The target is a DUF4369 domain-containing protein from Cytophagales.

Target sequence: MRQLSIFFVFILLTSPGFAQSGGMLSATRDRVNFSGLLVPSTGVLFGVAGERGKLLGDAYYDTTFQAGNIRFYGRIGAVDSLGGVPIRLNLLHQEVEVRAGANDVRAAKAPSIRQFVMNNRAGSVSQFVNVREYKGEADKLGGFFEQVVPGKLQLLQRHSITLQRANYNAALNVGTKDEELLKKREWYVARGAEATRFAGTRKALLELMADKQTVIETYLKTRKPDLKKEAGMADVFAYYNSLISTGH

Starting minibinder: ENVKLKVKILDKDGKIKPKTVTLTKEEYKKFKELYKKYMGGEDMSREDFRKATAPFFPDLPGQNFIPPPVD

Predicted starting complex, target first:
């Protein structure tokens, strides 16, 4: 009986031979599970040598590795998903990095990833969906949307990196030698697969939710969510979705 | 007193379903130690981590489970 997929590896461990020998060694299973992953992109803005200034900031959604699950498009090597693995999101290259061992970091590029989820520092889970699952303004994008609120009206966030270049003039000894990676976040909204840019203003919110405008206005007056913060905006979207999900 | 953890399960359709898991303080302390070792890249395989943490989550066997985050 041959293993047909990674999901059946655990089934084979119940045989007497596997139980006594421990079956496939843990390091061998990891090698097979990670065999389709790539070397992480190395587009570091500083060269290996030279008297450049510092590169400030970082390229990650979260610089730490966190437990997550990845669903691929089709198969990546021997697997169509990786679950319960240490991952982090590189925003500069739009890659998911996987810690495959103590000194072994691998990556999957955005075109191969349908969606992934990972733990966040707020004690919850962040969910990411490949932008190609959407259309409209998303047709021009690569990488991932963070799905902040699911439902009939989705709240999405696009994370990107902007490089602030050095502007030092050695002849005049003015400016800075340092370069900085600046993180940018942009709201999007979607009904079904149609995604559009969302300004995040109270006016844009009420226009978006015009079918429930009076109820939403009352909610804004009494609940007073902070629309300048992700949690406040998410609260209003969750409320709106609860109003329309009952088949009204 | 017990510790309640909110976990999320990614199902086969790509939807996230919430679940609450309850651990004792002692179980949570052990889970945090294992989680930090594995995420920090100590010499612990994925299978060793799953085996060591499986007793903390008895209601979630064989699912595509994300271990809950720790502080």
């Amino acid at each position: 009986m041959r293993q047909l997929s990674i999901f059946f590896v655990f089934i084979l461990l119940t045989s007497p031979g596997f139980a006594q020998s421990g079956g496939m060694l843990s390091a061998t299973r990891d090698r097979v599970n990670f065999s389709g992953l790539l070397v992480p992109s190395t587009g570091v803005l500083f060269g290996v040598a030279g008297e450049r200034g510092k590169l400030l900031g970082d390229a990650y959604y979260d610089t730490t590795f966190q437990a997550g699950n990845i669903r691929f498009y089709g198969r990546i090597g021997a697997v169509d998903s990786l679950g319960g693995v240490p991952i982090r999101l590189n925003l500069l290259h739009q890659e998911v990095e996987v810690r495959a061992g103590a000194n072994d970091v691998r990556a999957a590029k955005a075109p191969s990833i349908r969606q992934f989820v990972m733990n966040n520092r707020a004690g919850s889970v962040s969910q990411f969906v490949n932008v190609r699952e959407y259309k409209g303004e998303a047709d021009k994008l690569g990488g991932f949307f963070e799905q902040v609120v699911p439902g009939k009206l989705q709240l999405l966030q696009r994370h990107s990196i902007t490089l602030q270049r050095a502007n030092y003039n050695a002849a005049l000894n003015v400016g800075t030698k340092d370069e900085e990676l600046l993180k940018k976040r942009e709201w999007y909204v979607a009904r079904g697969a149609e995604a559009t840019r969302f300004a995040g203003t109270r006016k844009a919110l009420l226009e978006l939710m015009a079918d429930k405008q009076t109820v939403i206005e009352t909610y804004l007056k009494t609940r007073k969510p902070d629309l300048k913060k992700e949690a406040g905006m998410a609260d209003v979207f969750a409320y709106y979705n609860s109003l329309i999900s009952t088949g009204h | 007193e017990n510790v309640k953890l909110k976990v999320k399960i990614l199902d086969k359709d790509g939807k996230i379903k919430p679940k609450t898991v309850t651990l004792t303080k002692e179980e949570y302390k052990k889970f945090k130690e294992l989680y930090k070792k594995y995420m920090g890249g100590e010499d612990m395989s994925r299978e060793d981590f799953r085996k060591a943490t499986a007793p903390f989550f008895p209601d979630l066997p064989g699912q595509n489970f994300i271990p809950p985050p720790v502080d």

All structures and binding effects here are computed predictions that experiments would have to confirm.

Our first trial makes F65→R and I66→Q in the binder's C-terminal loop, and predicted affinity falls sharply from the starting design, our initial reference. F65 only grazes the target, while I66 rests against target A67 and V117. Polar replacements may suit that greasy patch poorly, but the variant has no reliable pose to check.

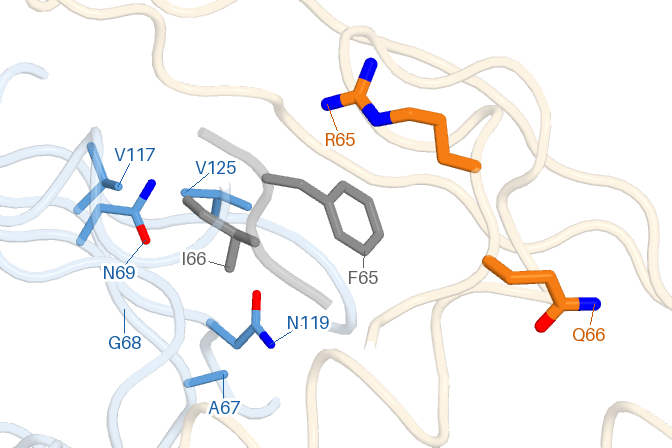
I66→Q and F65→R overlaid on the earlier pose near target A67, N69 and V117, with old side chains gray, new ones orange and target residues blue. Here and below, any dashes link polar atoms that lie close in one sampled model; the text goes by what most predictions agree on, which may be fewer bonds.

Next come M39→D in the first helix and R50→Q in the second, a pair expected to hurt badly. M39 lies against target Q66, A67 and P86, and R50 hydrogen-bonds to the target's G83 backbone. The new pose is uncertain, though a short, charged aspartate seems a poor substitute for methionine's nonpolar reach.

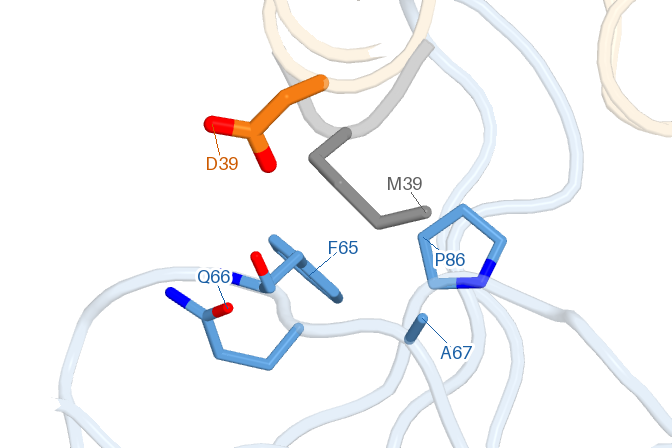
M39→D overlaid on the earlier pose near target Q66, A67 and P86.

With K8→F, I16→Q, Y35→N and I66→F, predicted affinity falls. In the reference, strand residues K8 and I16 cover target V125, V117 and Q127, while helical Y35 hydrogen-bonds to target Q66, A67 and N119. With no dependable pose, we cannot apportion the loss.

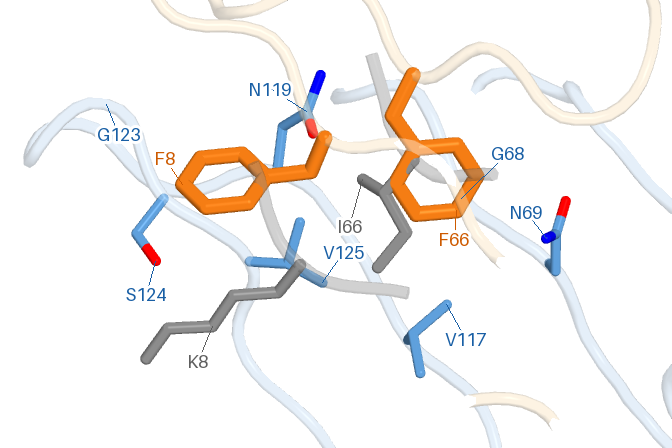
I66→F and K8→F near target N69, V117 and V125.

Trial four combines G14→N, G41→W, E47→F and P69→T, and is expected to hurt greatly. G14, in the second strand, bonds through its backbone to target Q115. E47 meets target R29, P69 meets target N119 and G123, and G41 is peripheral. Replacing glycines and proline could disturb the backbone's shape, but the new arrangement is unresolved.

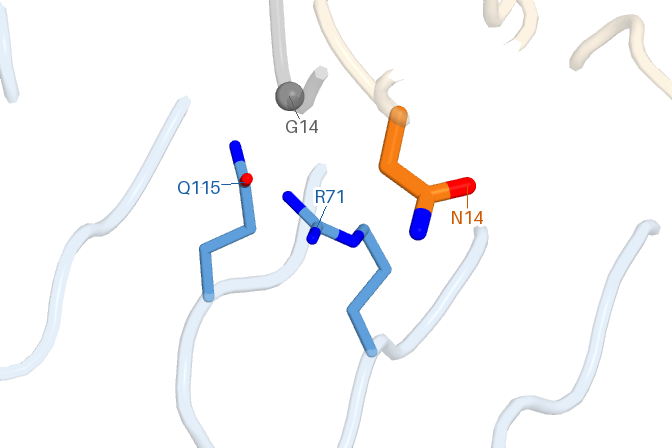
G14→N overlaid on the earlier pose near target R71 and Q115.

P68→R and P69→A, near the binder's end, lower predicted affinity. P68 only brushes target N119, where P69 sits snugly. No trustworthy pose emerges; perhaps these rings stiffen the tail into a useful shape.

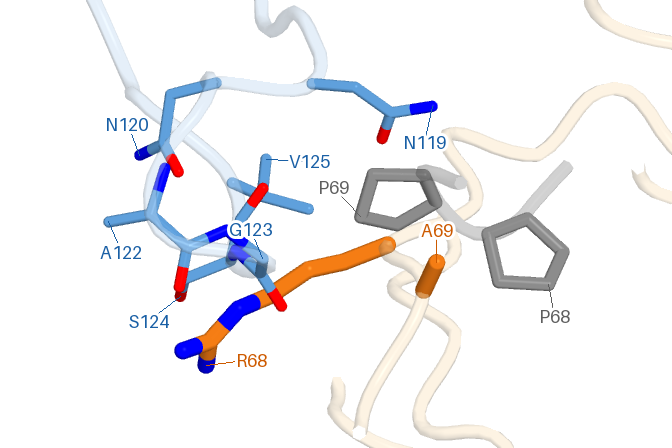
P69→A and P68→R overlaid on the earlier pose near target N119 and G123.

For G14→A with Y35→I, predicted affinity drops steeply. Isoleucine cannot make tyrosine's side-chain hydrogen bonds, and even a methyl group might crowd position 14 beside target Q115. Without a credible pose, both ideas remain guesses.

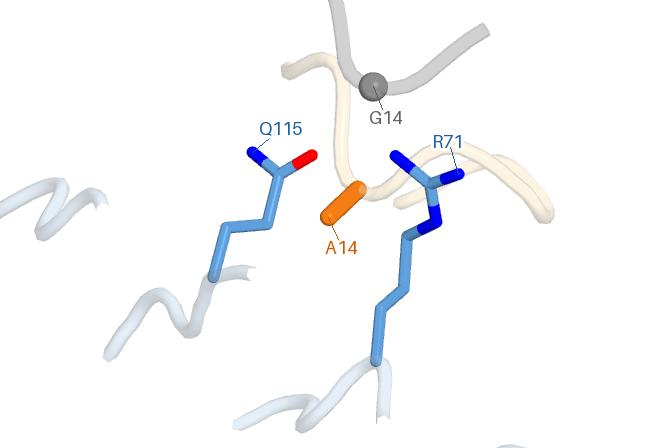
G14→A overlaid on the earlier pose near target R71 and Q115.

Pairing M39→Q with I66→F is expected to hurt considerably. Both original residues lean on target A67, and the replacements bring polarity and bulk, respectively. Either could spoil the fit, which cannot be modelled confidently.

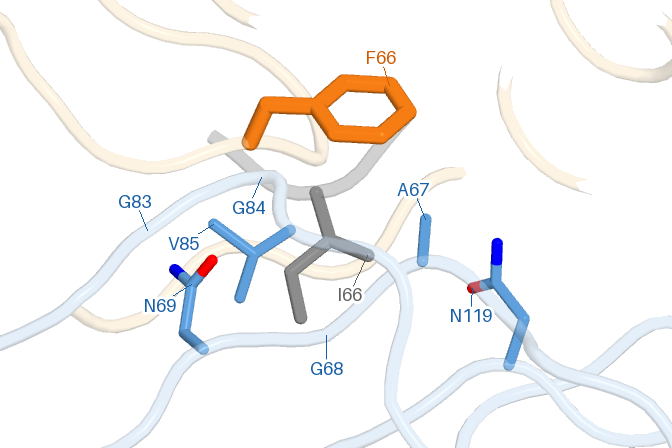
I66→F overlaid on the earlier pose near target A67, N69 and N119.

Trial eight makes the loop mutations S45→T and Q63→E, and predicted affinity rises. Serine only skims the target helix at S26 and D30, whereas threonine settles against both, plausibly through its extra methyl group. E63 makes glancing contact with the target, and binder D48 gains a hydrogen bond to target S26. This variant becomes the reference.

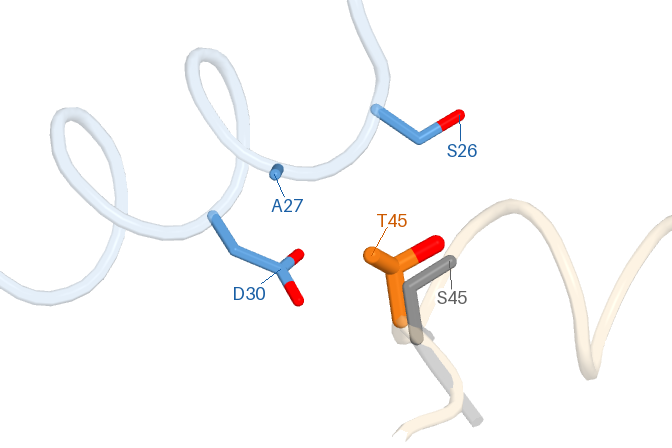
S45→T near target S26, A27 and D30.

Then we have I16→L, Y35→R, P61→K and N64→D, together expected to help greatly. L16 adds target V125 to isoleucine's contacts. In the loop, N64's backbone bond to target N69 gives way to an aspartate that hydrogen-bonds to N69 and forms a salt bridge with target R71. Binder L10 and Y38 gain hydrogen bonds to target R71 and G84, respectively.

However, R35 loses tyrosine's bonds, K61 makes no lasting contact, and binder E47 approaches the like-charged target D30. The new charge pair is an attractive explanation, but no mutation is isolated. The whole set passes into the reference.

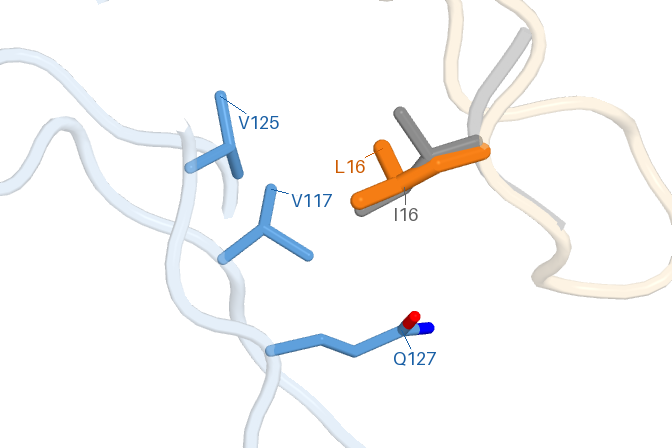
I16→L near target V117, V125 and Q127.

Predicted affinity falls a long way with K8→R and R46→W. Position 8 still touches target V125. In the second helix, R46 lies along target F34 and V85 and makes hydrogen bonds with target D30 and G83; tryptophan trades all this for contact with target G84. The pose shifts and binder Y38 and T45 lose packing, suggesting that the broad ring fits poorly.

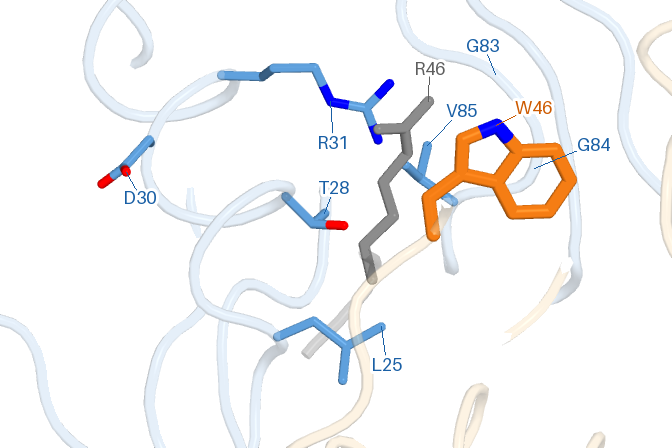
R46→W near target D30, G83, G84 and V85.

Trial eleven restores tyrosine with R35→Y and adds F57→R, a combination expected to hurt severely. Y35 regains target A67 and N119, but binder D64 loses its bonds to target N69 and R71, and Y38 loses its bond to target G84. Position 57, in the second helix, has no steady target contact either way, so arginine there might act by unsettling the binder's fold.

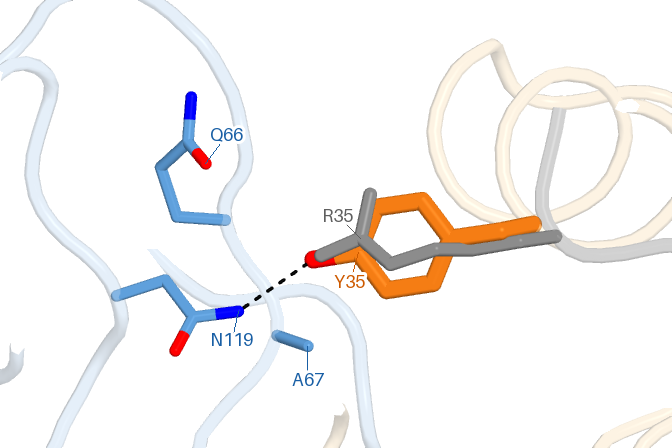
R35→Y near target Q66, A67 and N119.

D48→E and P58→E leave predicted affinity essentially unchanged. The longer glutamate at helical position 48 loses the hydrogen bond to target S26, and loop position 58 stays clear of the target. Binder T45 also slips off S26, while G14 recovers its bond to target Q115, perhaps compensating. We keep the reference.

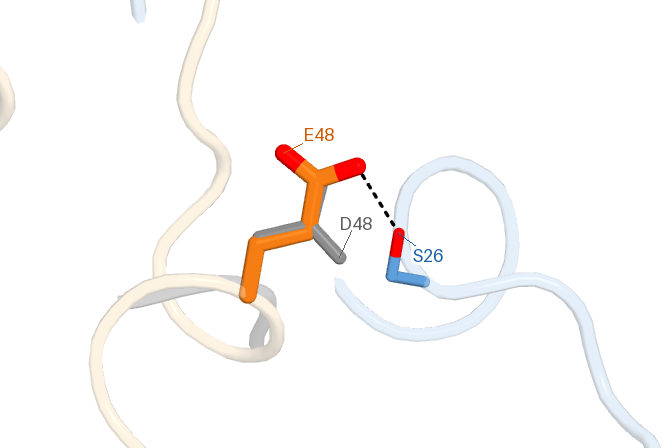
D48→E near target S26.

With L16→I, M39→Q, D48→K and P67→F, predicted affinity plunges. Before the change, loop residue P67 nestles against target A67 and G84, and D48 bonds to target S26. A large ring and a reversed charge could disrupt these contacts, as could glutamine at 39, but no pose is reliable enough to tell.

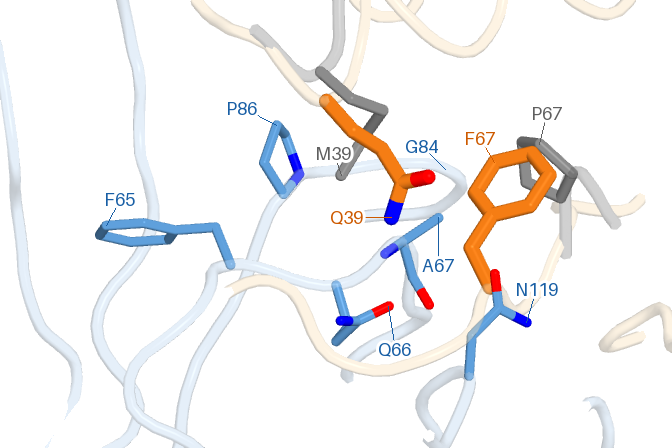
M39→Q and P67→F overlaid on the earlier pose near target Q66, A67, G84 and P86.

Trial fourteen, P18→E in the second strand with P58→E, is expected to help. Neither position touches the target steadily, before or after. Elsewhere, binder E47 forms a salt bridge with target R29, G14 bonds to target Q115, and I66 leaves target V125 and gains target N69. The effect seems indirect, and since P58→E also appears in the neutral twelfth trial, we cannot simply credit it. Both mutations join the reference.

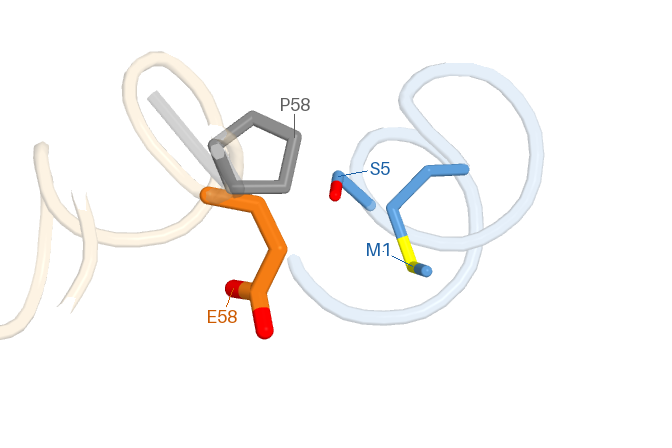
P58→E with target M1 and S5, the old binder overlaid on the new pose.

When we make Y38→F and R46→F, one in each helix, predicted affinity falls. F38 keeps target P86 but lacks the hydroxyl to bond to the target's G84 backbone. F46 still covers target F34 and V85 but loses the bond to target G83, and binder P67 and P69 let go of target N119. Packing alone seems insufficient beside these backbone groups.

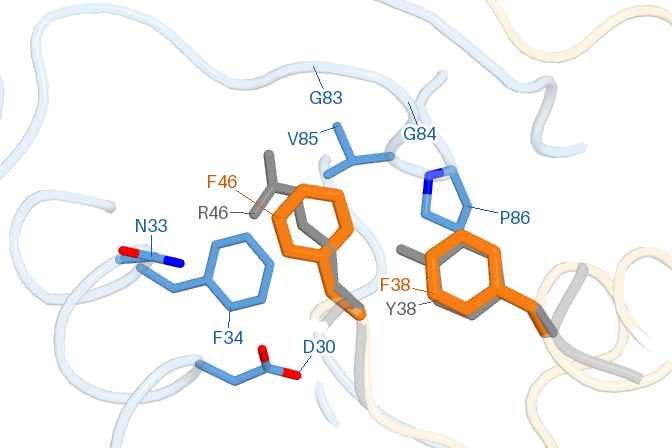
R46→F and Y38→F near target F34, G83, G84, V85 and P86.

M39→Q with E58→Q is expected to hurt substantially. Glutamine at 39 bonds to the target's F65 backbone but gives up methionine's packing and its backbone bond to target R99. Binder R35 loses a hydrogen bond to target N119, and E47 loses its salt bridge. Position 58 remains out of contact, so lost packing at 39 is the likelier cause, though unproven.

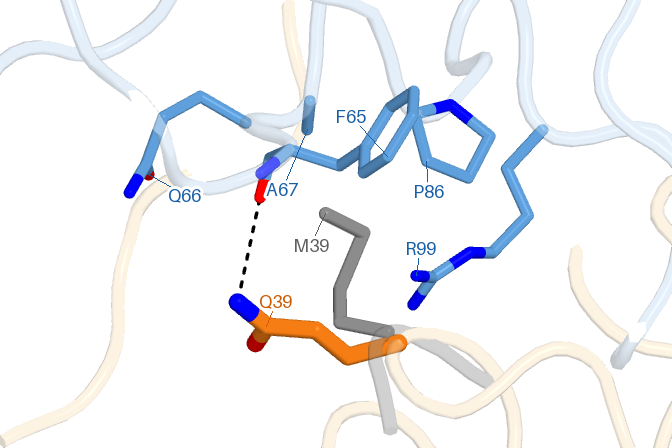
M39→Q near target F65, Q66, A67, P86 and R99.

The best design is therefore the reference from trial fourteen, carrying I16→L, P18→E, Y35→R, S45→T, P58→E, P61→K, Q63→E and N64→D. Its predicted affinity is far above the start, and its interface is modelled with confidence.

Final minibinder: ENVKLKVKILDKDGKLKEKTVTLTKEEYKKFKELRKKYMGGEDMTREDFRKATAPFFEDLKGEDFIPPPVD

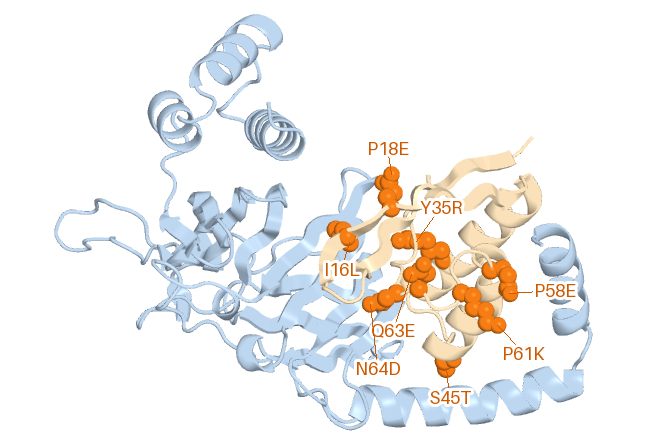
The final complex, with the target pale blue, the binder pale orange and side chains that differ from the start as orange spheres.

So what does this target want? The predictions favor nonpolar binder side chains on its exposed strands: methionine at 39 against target A67 and P86, and aliphatic residues at 10, 16 and 66 around target V117 and Q127. Beside target G83 to P86, they favor residues that both pack and donate hydrogen bonds, namely binder Y38 and R46. Acidic binder residues at 64 and 47 complement target R71 and R29, while binder T45 and D48 suit the helix around target S26.

Because mutations always come in groups, the warnings are tentative. The predictions favor keeping binder G14, F57 and the tail prolines, and avoiding polar residues at 39, aromatic rings at 46, and glutamine or phenylalanine at 66.